# Nanobody replacements against a cupin type-2 domain-containing protein

The target is a cupin type-2 domain-containing protein from Corynebacterium.

Target sequence: MSFHDVIAAAPAPVDGDGPAVQRLQTADGVNLIAMRFRAGQSLPDHRAAHPILVQCMEGRVRFSVGDRTETLTPGRVAHLPSMVPHRVDADEDSVFLLSMLT

Starting nanobody, numbered sequentially along the chain: QVQLVESGGGSVQAGGSLRLSCAASGYIDSDSNMAWFRQAPGKGDERVAVISLSDGSTNYADSVKGRFTISQDNAKNTVYLQMNSLKPEDTALYYCASGGGGGLIWEFENWGQGTQVTVSS

In silico complex, binder last:
Amino acid sequence: MSFHDVIAAAPAPVDGDGPAVQRLQTADGVNLIAMRFRAGQSLPDHRAAHPILVQCMEGRVRFSVGDRTETLTPGRVAHLPSMVPHRVDADEDSVFLLSMLT
Amino acid sequence: QVQLVESGGGSVQAGGSLRLSCAASGYIDSDSNMAWFRQAPGKGDERVAVISLSDGSTNYADSVKGRFTISQDNAKNTVYLQMNSLKPEDTALYYCASGGGGGLIWEFENWGQGTQVTVSS
């Protein structure tokens, strides 16, 4: 069993266009990554090597795939197949969890 | 299914050297990249070095250029990180990753557990 307090474990924010990123886990069937965004930071279009679940644990981000954009706030989860391009744009200071289903 | 196992970590004094190894069990596509990342307490993950398995080209974080060298041994499915002129700021868990990615950790299909490097002043 592993346990993660994602908001506390997320790394300190960094300057620049993108978030601070920290892996939390690589273990049987799942890789976990926490990210900390300042408002206005983004991850431009990119692809994950595995299917992903994404969650905003604190704050507010826009999650975009093609021409569709969904706002993620705590309580919402998005699923995406592997290799589908997506981007994330933070509207507020945010903590974001990416779960790679390996 | 690929497993990546790192070795060669340990404690050294500032100015010292270490050589890390990342051995792959299983098939790695020759079109793949391999990378070293490091995770220092409270600072998030940093991509330290990347090598293209197809042509041997390399890329380094500015913080380590001139001090670290990534290299490969295709016969042994192993990638190395030679770390010279080590500084206390290099203290971190170092892990390797493999896959088609070049920049972002989630672009890599496989991640190793890591090996600890501690540099004392």

All structures and effects described here come from computation, not from experiment.

## 1. Ile105 to Met

The mutant carrying Ile105 to Met, in the binder's CDR3 loop, is predicted to bind tighter than the starting design. Isoleucine rests against target Arg23, whereas methionine meets Val21 and Ile33 on the target's strands. The longer, flexible side chain probably reaches this hydrophobic patch more easily. This mutant becomes the parent, the design on which further replacements are made.

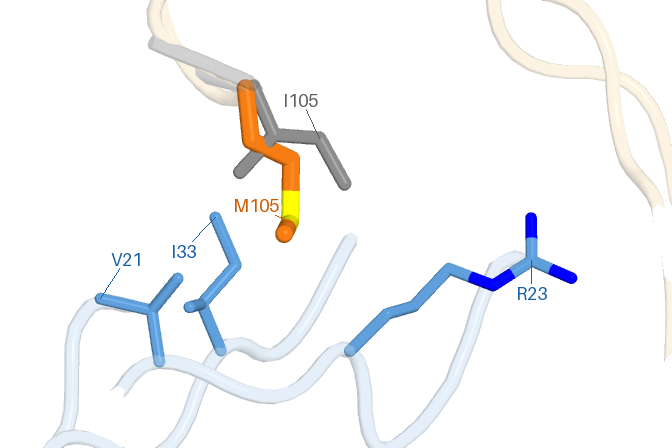
Ile105 to Met, with the old side chain in gray, the new one in orange, and target Val21, Arg23 and Ile33 in blue. Dashes in these pictures mark polar contacts in a single prediction; only those that persist from model to model count as bonds in the text.

## 2. Met105 to Gln and Glu107 to Asp

Next is Met105 to Gln with Glu107 to Asp, both in CDR3, and this binder is predicted to bind far more weakly than the parent. No reliable complex emerges. Glutamine would bring a polar amide to target Val21 and Ile33, while aspartate shortens a side chain that only grazes target His46, Arg47 and Ala49. Either could be responsible.

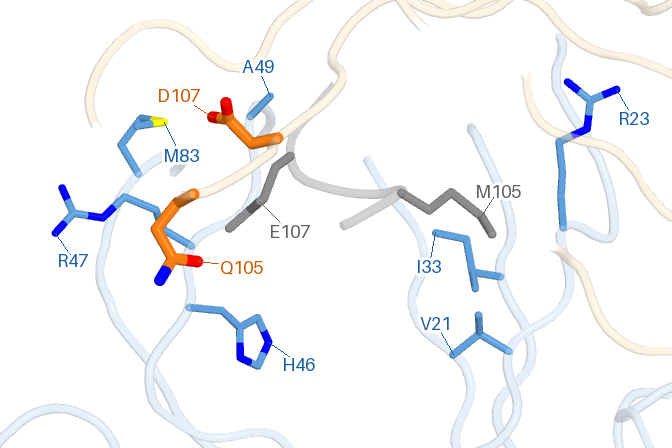
Met105 to Gln and Glu107 to Asp, overlaid on the parent's pose near target Val21, Ile33, His46 and Arg47.

## 3. Leu104 to Ile and Phe108 to Glu

Judged against the parent, Leu104 to Ile with Phe108 to Glu confers greatly diminished predicted binding. In the parent's CDR3, Leu104 lies against target His46, and Phe108 brushes target Ala49 and Met100. The mutant cannot be placed with confidence. A charge near those nonpolar residues may be costly, though the altered branching at binder position 104 could also matter.

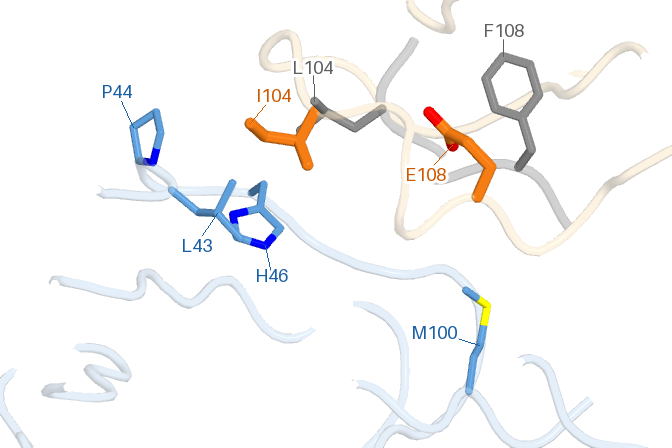
Leu104 to Ile and Phe108 to Glu, with target Leu43, Pro44, His46 and Met100.

## 4. Met105 to Asn and Phe108 to Pro

With Met105 to Asn and Phe108 to Pro in place, the modelled binder appears to fall far short of the parent. Its position on the target is uncertain. Asparagine is short and polar, an unlikely substitute for methionine against target Val21 and Ile33, and proline may distort CDR3 by restricting its backbone.

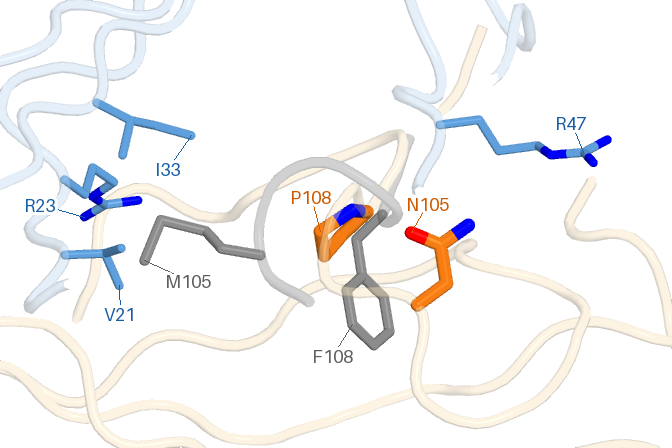
Met105 to Asn and Phe108 to Pro, overlaid on the parent's pose near target Val21, Arg23, Ile33 and Arg47.

## 5. Glu109 to Trp

What Glu109 to Trp produces is much weaker predicted binding. This CDR3 glutamate sits against target Ala49 and hydrogen bonds through its backbone to target His50. Tryptophan touches both, but its backbone bonds to target Asn31 instead.

Elsewhere, binder Met105 gains contact with target Gln22, and binder Trp111 with target Gln25. However, binder Leu104 leaves target His46, and binder Trp106 loses target Ile33 and Ala48. The bulky ring seems to shift the interface, giving up packing worth more than the contacts it adds.

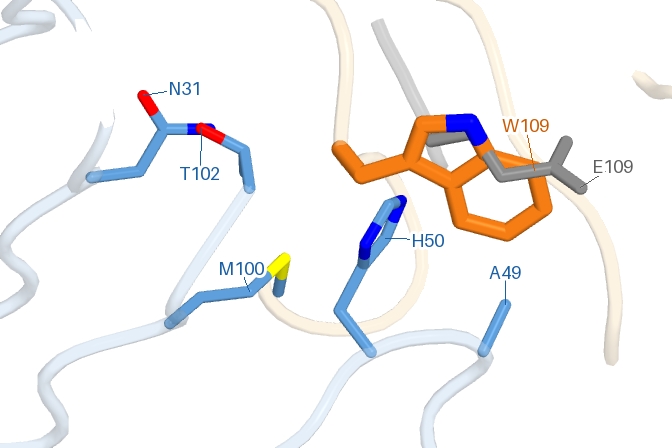
Glu109 to Trp, with target Asn31, Ala49, His50 and Met100.

## 6. Glu107 to Arg and Glu109 to Leu

Glu107 to Arg with Glu109 to Leu is expected to be highly detrimental to binding relative to the parent. Both glutamates lie by the target loop around Ala49, and the mutant yields no dependable structure to compare. Removing two negative charges and adding a positive one near target Arg47 may be unfavorable, but the two effects cannot be separated here.

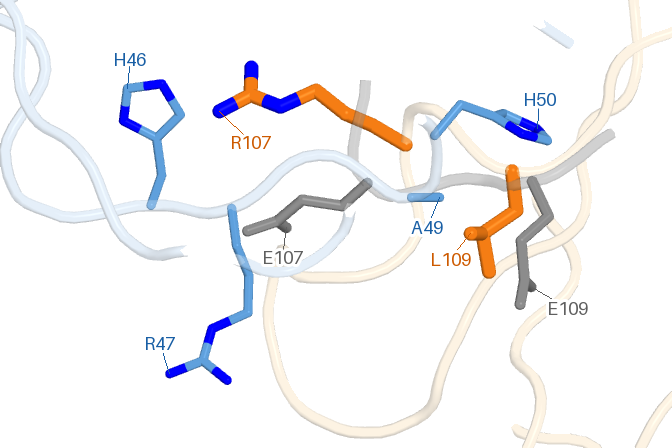
Glu107 to Arg and Glu109 to Leu, overlaid on the parent's pose near target His46, Arg47, Ala49 and His50.

## 7. Met105 to Val and Phe108 to Tyr

So, Met105 to Val with Phe108 to Tyr versus the parent: the mutant is predicted to bind more weakly. Valine loses target Val21 and scarcely reaches Ile33, while tyrosine skims target Ala49 and Met100 much as phenylalanine does. Binder Trp106 gains a hydrogen bond to target His46, and binder Asp45 loses packing against target Arg23. The lost packing plausibly outweighs the new bond. The parent still carries only Ile105 to Met.

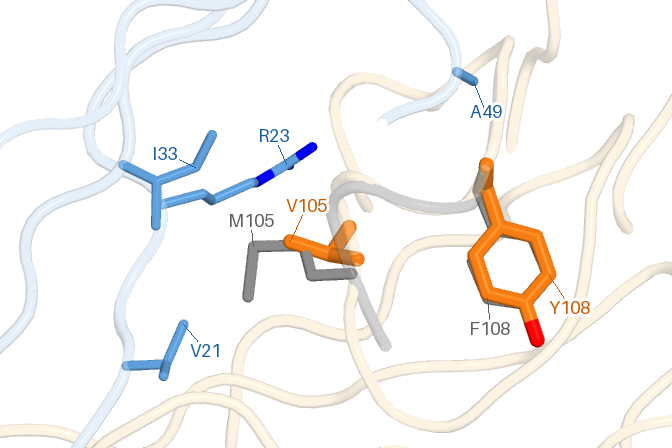
Met105 to Val and Phe108 to Tyr, with target Val21, Arg23, Ile33 and Ala49.

## 8. Leu104 to Trp and Glu109 to Leu

Next is Leu104 to Trp with Glu109 to Leu, and this binder is predicted to bind more strongly than the parent. Binder residue 104 trades target His46 for Val21, bringing a broad ring to the patch that binder Met105 already touches. Binder Leu109 preserves the packing against target Ala49 and the backbone hydrogen bond to His50. The changed contact suggests tryptophan as the source of the gain, although neither replacement is tested alone. Both pass into the new parent.

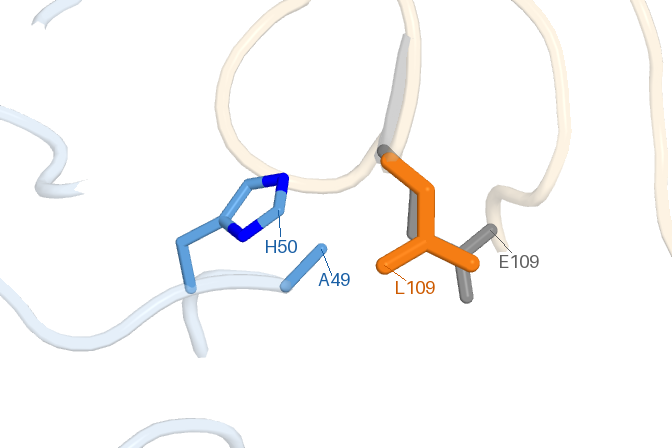
Glu109 to Leu, with target Ala49 and His50.

## 9. Glu107 to Lys

Judged against the new parent, Glu107 to Lys confers sharply diminished binding in the prediction. Glutamate has only glancing contact with target His46, Arg47 and Ala49, yet the lysine mutant finds no convincing placement. Reversing the charge may remove an attraction to target Arg47 or unsettle CDR3. Light contact does not mean that a position is free to vary.

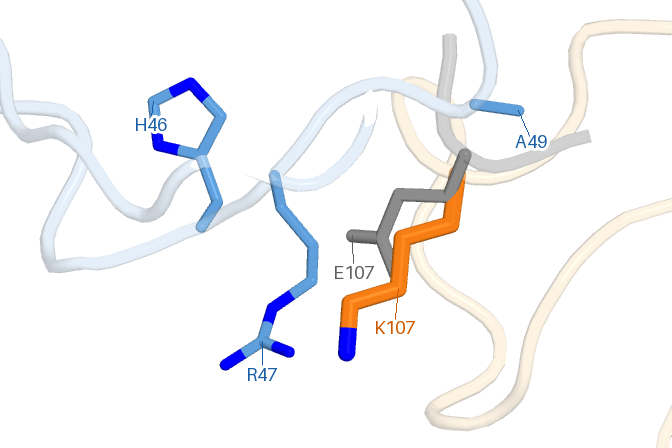
Glu107 to Lys, overlaid on the parent's pose near target His46, Arg47 and Ala49.

## 10. Phe108 to Tyr and Leu109 to Glu

With Phe108 to Tyr and Leu109 to Glu in place, the modelled binder appears to outbind the parent. Tyrosine stays at the fringe of target Ala49 and Met100, losing a faint touch on His50. The restored glutamate makes the same contacts as leucine, so the contacts do not explain the gain. More polar side chains may simply suit this edge of the interface. The parent now carries Trp104, Met105 and Tyr108, with the original Glu109.

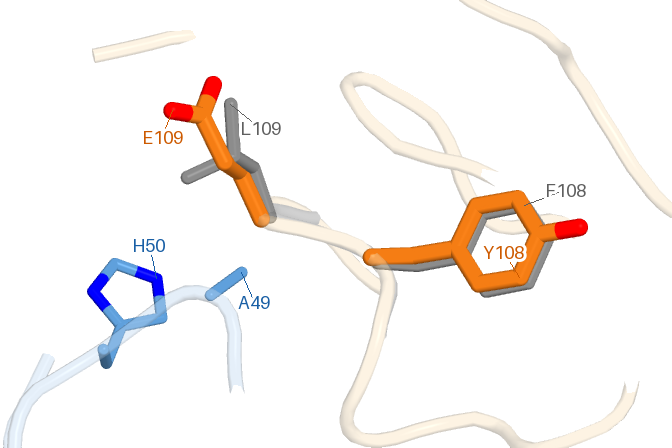
Phe108 to Tyr and Leu109 to Glu, with target Ala49 and His50.

## 11. Tyr108 to Arg

What Tyr108 to Arg produces is far weaker computed binding. Tyrosine hardly meets target Ala49 and Met100, but with arginine the complex becomes uncertain. The aromatic ring may support the shape of CDR3, which would also fit the losses in the double mutants carrying glutamate or proline here.

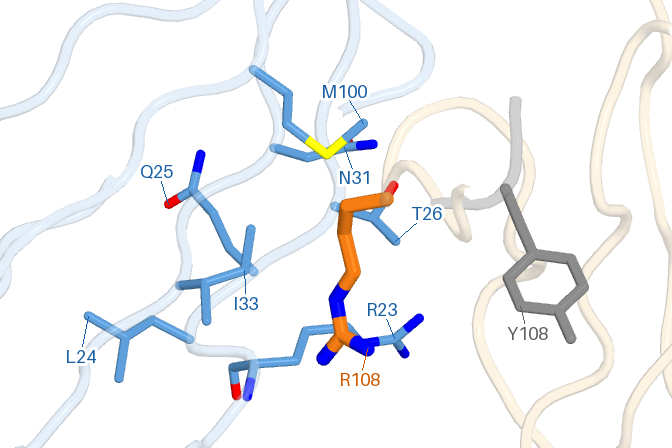
Tyr108 to Arg, overlaid on the parent's pose near target Arg23, Thr26, Asn31, Ile33 and Met100.

## 12. Glu107 to Phe

Glu107 to Phe is expected to be strongly detrimental to binding relative to the parent. The glutamate just reaches target Arg47 and Ala49, and the mutant has no trustworthy bound arrangement. Since phenylalanine is neutral, repulsion by an added positive charge cannot explain every loss here. The position may need the acidic group itself.

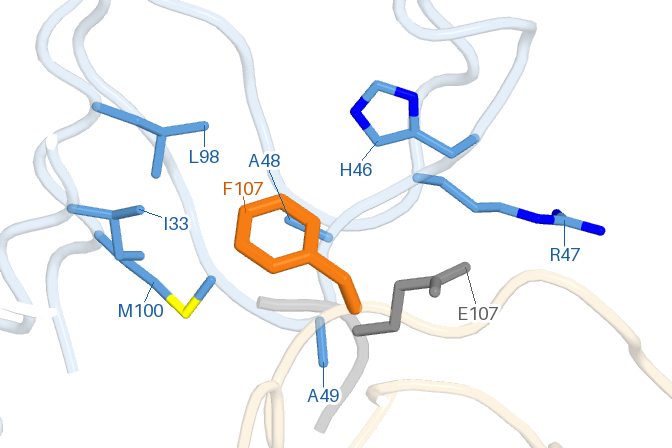
Glu107 to Phe, with target His46, Arg47, Ala48 and Ala49.

## 13. Glu107 to Arg

So, Glu107 to Arg versus the parent: the mutant is predicted to bind more weakly. Arginine turns a marginal contact with target Arg47 into real packing, but binder Trp106 loses target Leu98. Pairing like charges and disturbing the neighboring tryptophan probably cost more than the closer contact returns.

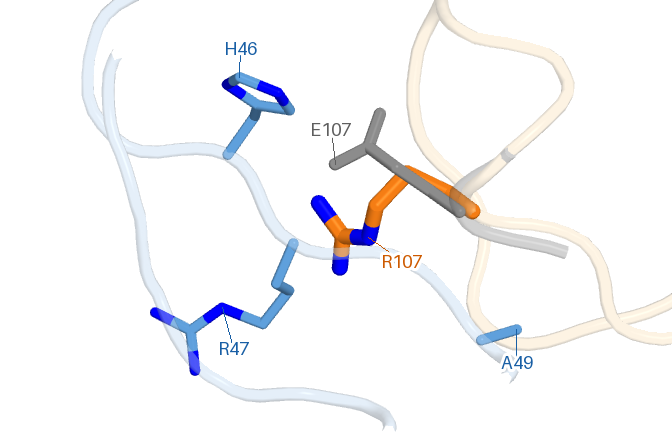
Glu107 to Arg, with target His46, Arg47 and Ala49.

## 14. Met105 to Val

Evaluated alone, Met105 to Val gives a binder predicted to bind far more weakly than the parent. Methionine lies against target Val21 and Ile33, whereas valine keeps only a trace of contact with Ile33. This isolates a replacement from mutant 7 and suggests that it drives that loss too. Valine and the original isoleucine are both hydrophobic but branch near the backbone, so reach and flexibility appear to matter.

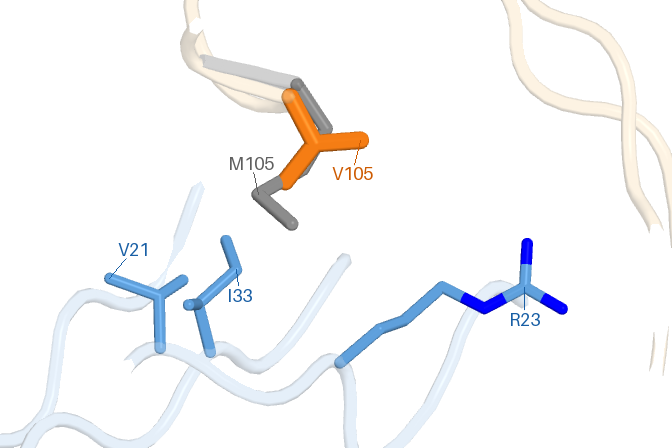
Met105 to Val, with target Val21, Arg23 and Ile33.

## 15. Glu107 to Thr and Tyr108 to Arg

Judged against the parent, Glu107 to Thr with Tyr108 to Arg confers greatly reduced predicted binding. Both parent residues sit lightly against target Ala49, and the mutant's contacts cannot be assigned reliably. Arginine at binder position 108 already causes a large loss alone, so little can be concluded about threonine.

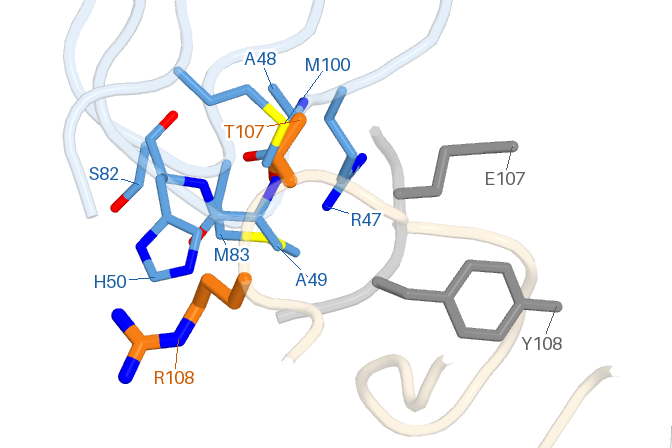
Glu107 to Thr and Tyr108 to Arg, overlaid on the parent's pose near target Arg47, Ala49, His50 and Met100.

## 16. Trp106 to Leu and Glu107 to Tyr

With Trp106 to Leu and Glu107 to Tyr in place, the modelled binder appears to underperform the parent by a wide margin. In the parent's CDR3, Trp106 nestles among target Val21, Ile33, Met35, Leu43, His46, Ala48, Leu98 and Met100. The mutant settles into no clear pose. Leucine probably underfills this pocket, while tyrosine resembles the unfavorable phenylalanine at binder position 107, so both may contribute.

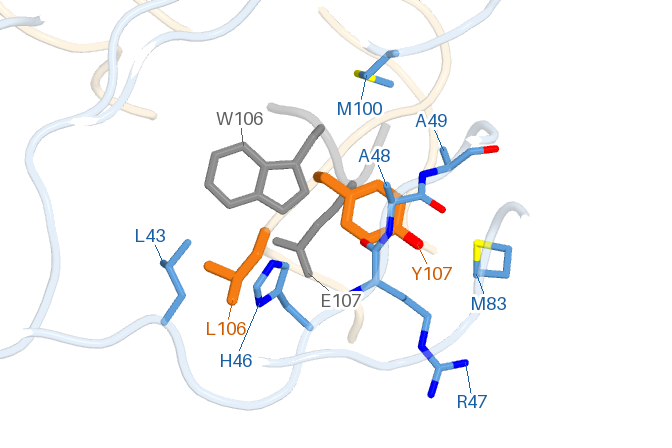
Trp106 to Leu and Glu107 to Tyr, overlaid on the parent's pose near target Leu43, His46, Arg47 and Met100.

## 17. Trp106 to Asn

What Trp106 to Asn produces is much weaker predicted binding. Asparagine keeps the backbone-to-backbone hydrogen bond with target Ala49, but of the pocket residues it packs only against Leu98. Binder Glu109 also loses its packing against target Ala49, and binder Gln113 its backbone hydrogen bond to target Arg23. The large ring apparently both fills the pocket and steadies the surrounding interface.

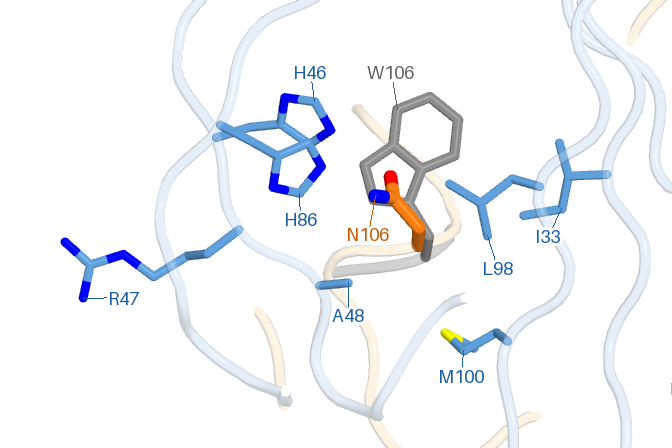
Trp106 to Asn, with target Ile33, His46, Ala48, Leu98 and Met100.

## What the predictions favor

The best design is mutant 10, carrying Leu104 to Trp, Ile105 to Met and Phe108 to Tyr. It is predicted to bind far better than the starting nanobody, with a confidently modelled interface.

Final sequence: QVQLVESGGGSVQAGGSLRLSCAASGYIDSDSNMAWFRQAPGKGDERVAVISLSDGSTNYADSVKGRFTISQDNAKNTVYLQMNSLKPEDTALYYCASGGGGGWMWEYENWGQGTQVTVSS

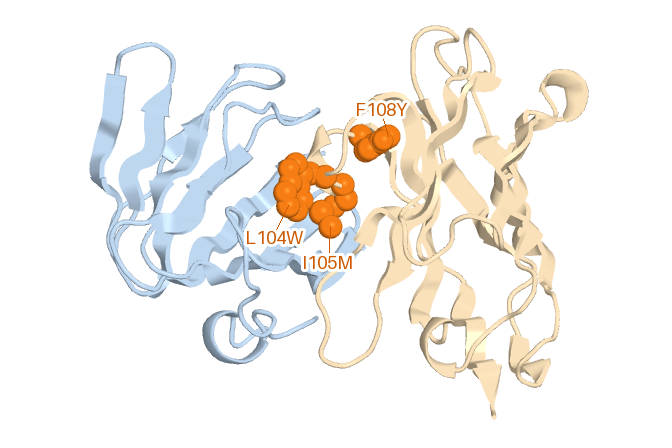
The final complex, with the target in pale blue, the binder in pale orange and side chains that differ from the start as orange spheres.

The predictions favor a hydrophobic CDR3 segment anchored by Trp106, whose ring fills the pocket between the target's strands and the loop around His46. Beside it, the long, unbranched Met105 covers target Val21 and Ile33. Binder Trp104 meets target Val21 and Leu43 in the final model, though its individual benefit is not isolated.

At the rim, the favored binder has an acidic Glu107 and an aromatic residue at 108, despite their sparse contacts. Its position 109 bonds to target His50 through the backbone and accommodates glutamate or leucine. The framework, never varied here, also carries the interface: binder Gln39, Asp45, Tyr95, Gly112 and Gln113 engage the target stretch from Val21 to Thr26, and binder Trp111 spans target Arg23, Thr26, Asn31, Ile33 and Met100.

The predictions disfavor shorter side chains at binder position 105, and probably polar ones, as well as smaller residues at 106, basic or aromatic residues at 107, loss of the aromatic ring at 108 and tryptophan at 109. They also weigh against new contacts that come at the expense of the packing around binder Trp106.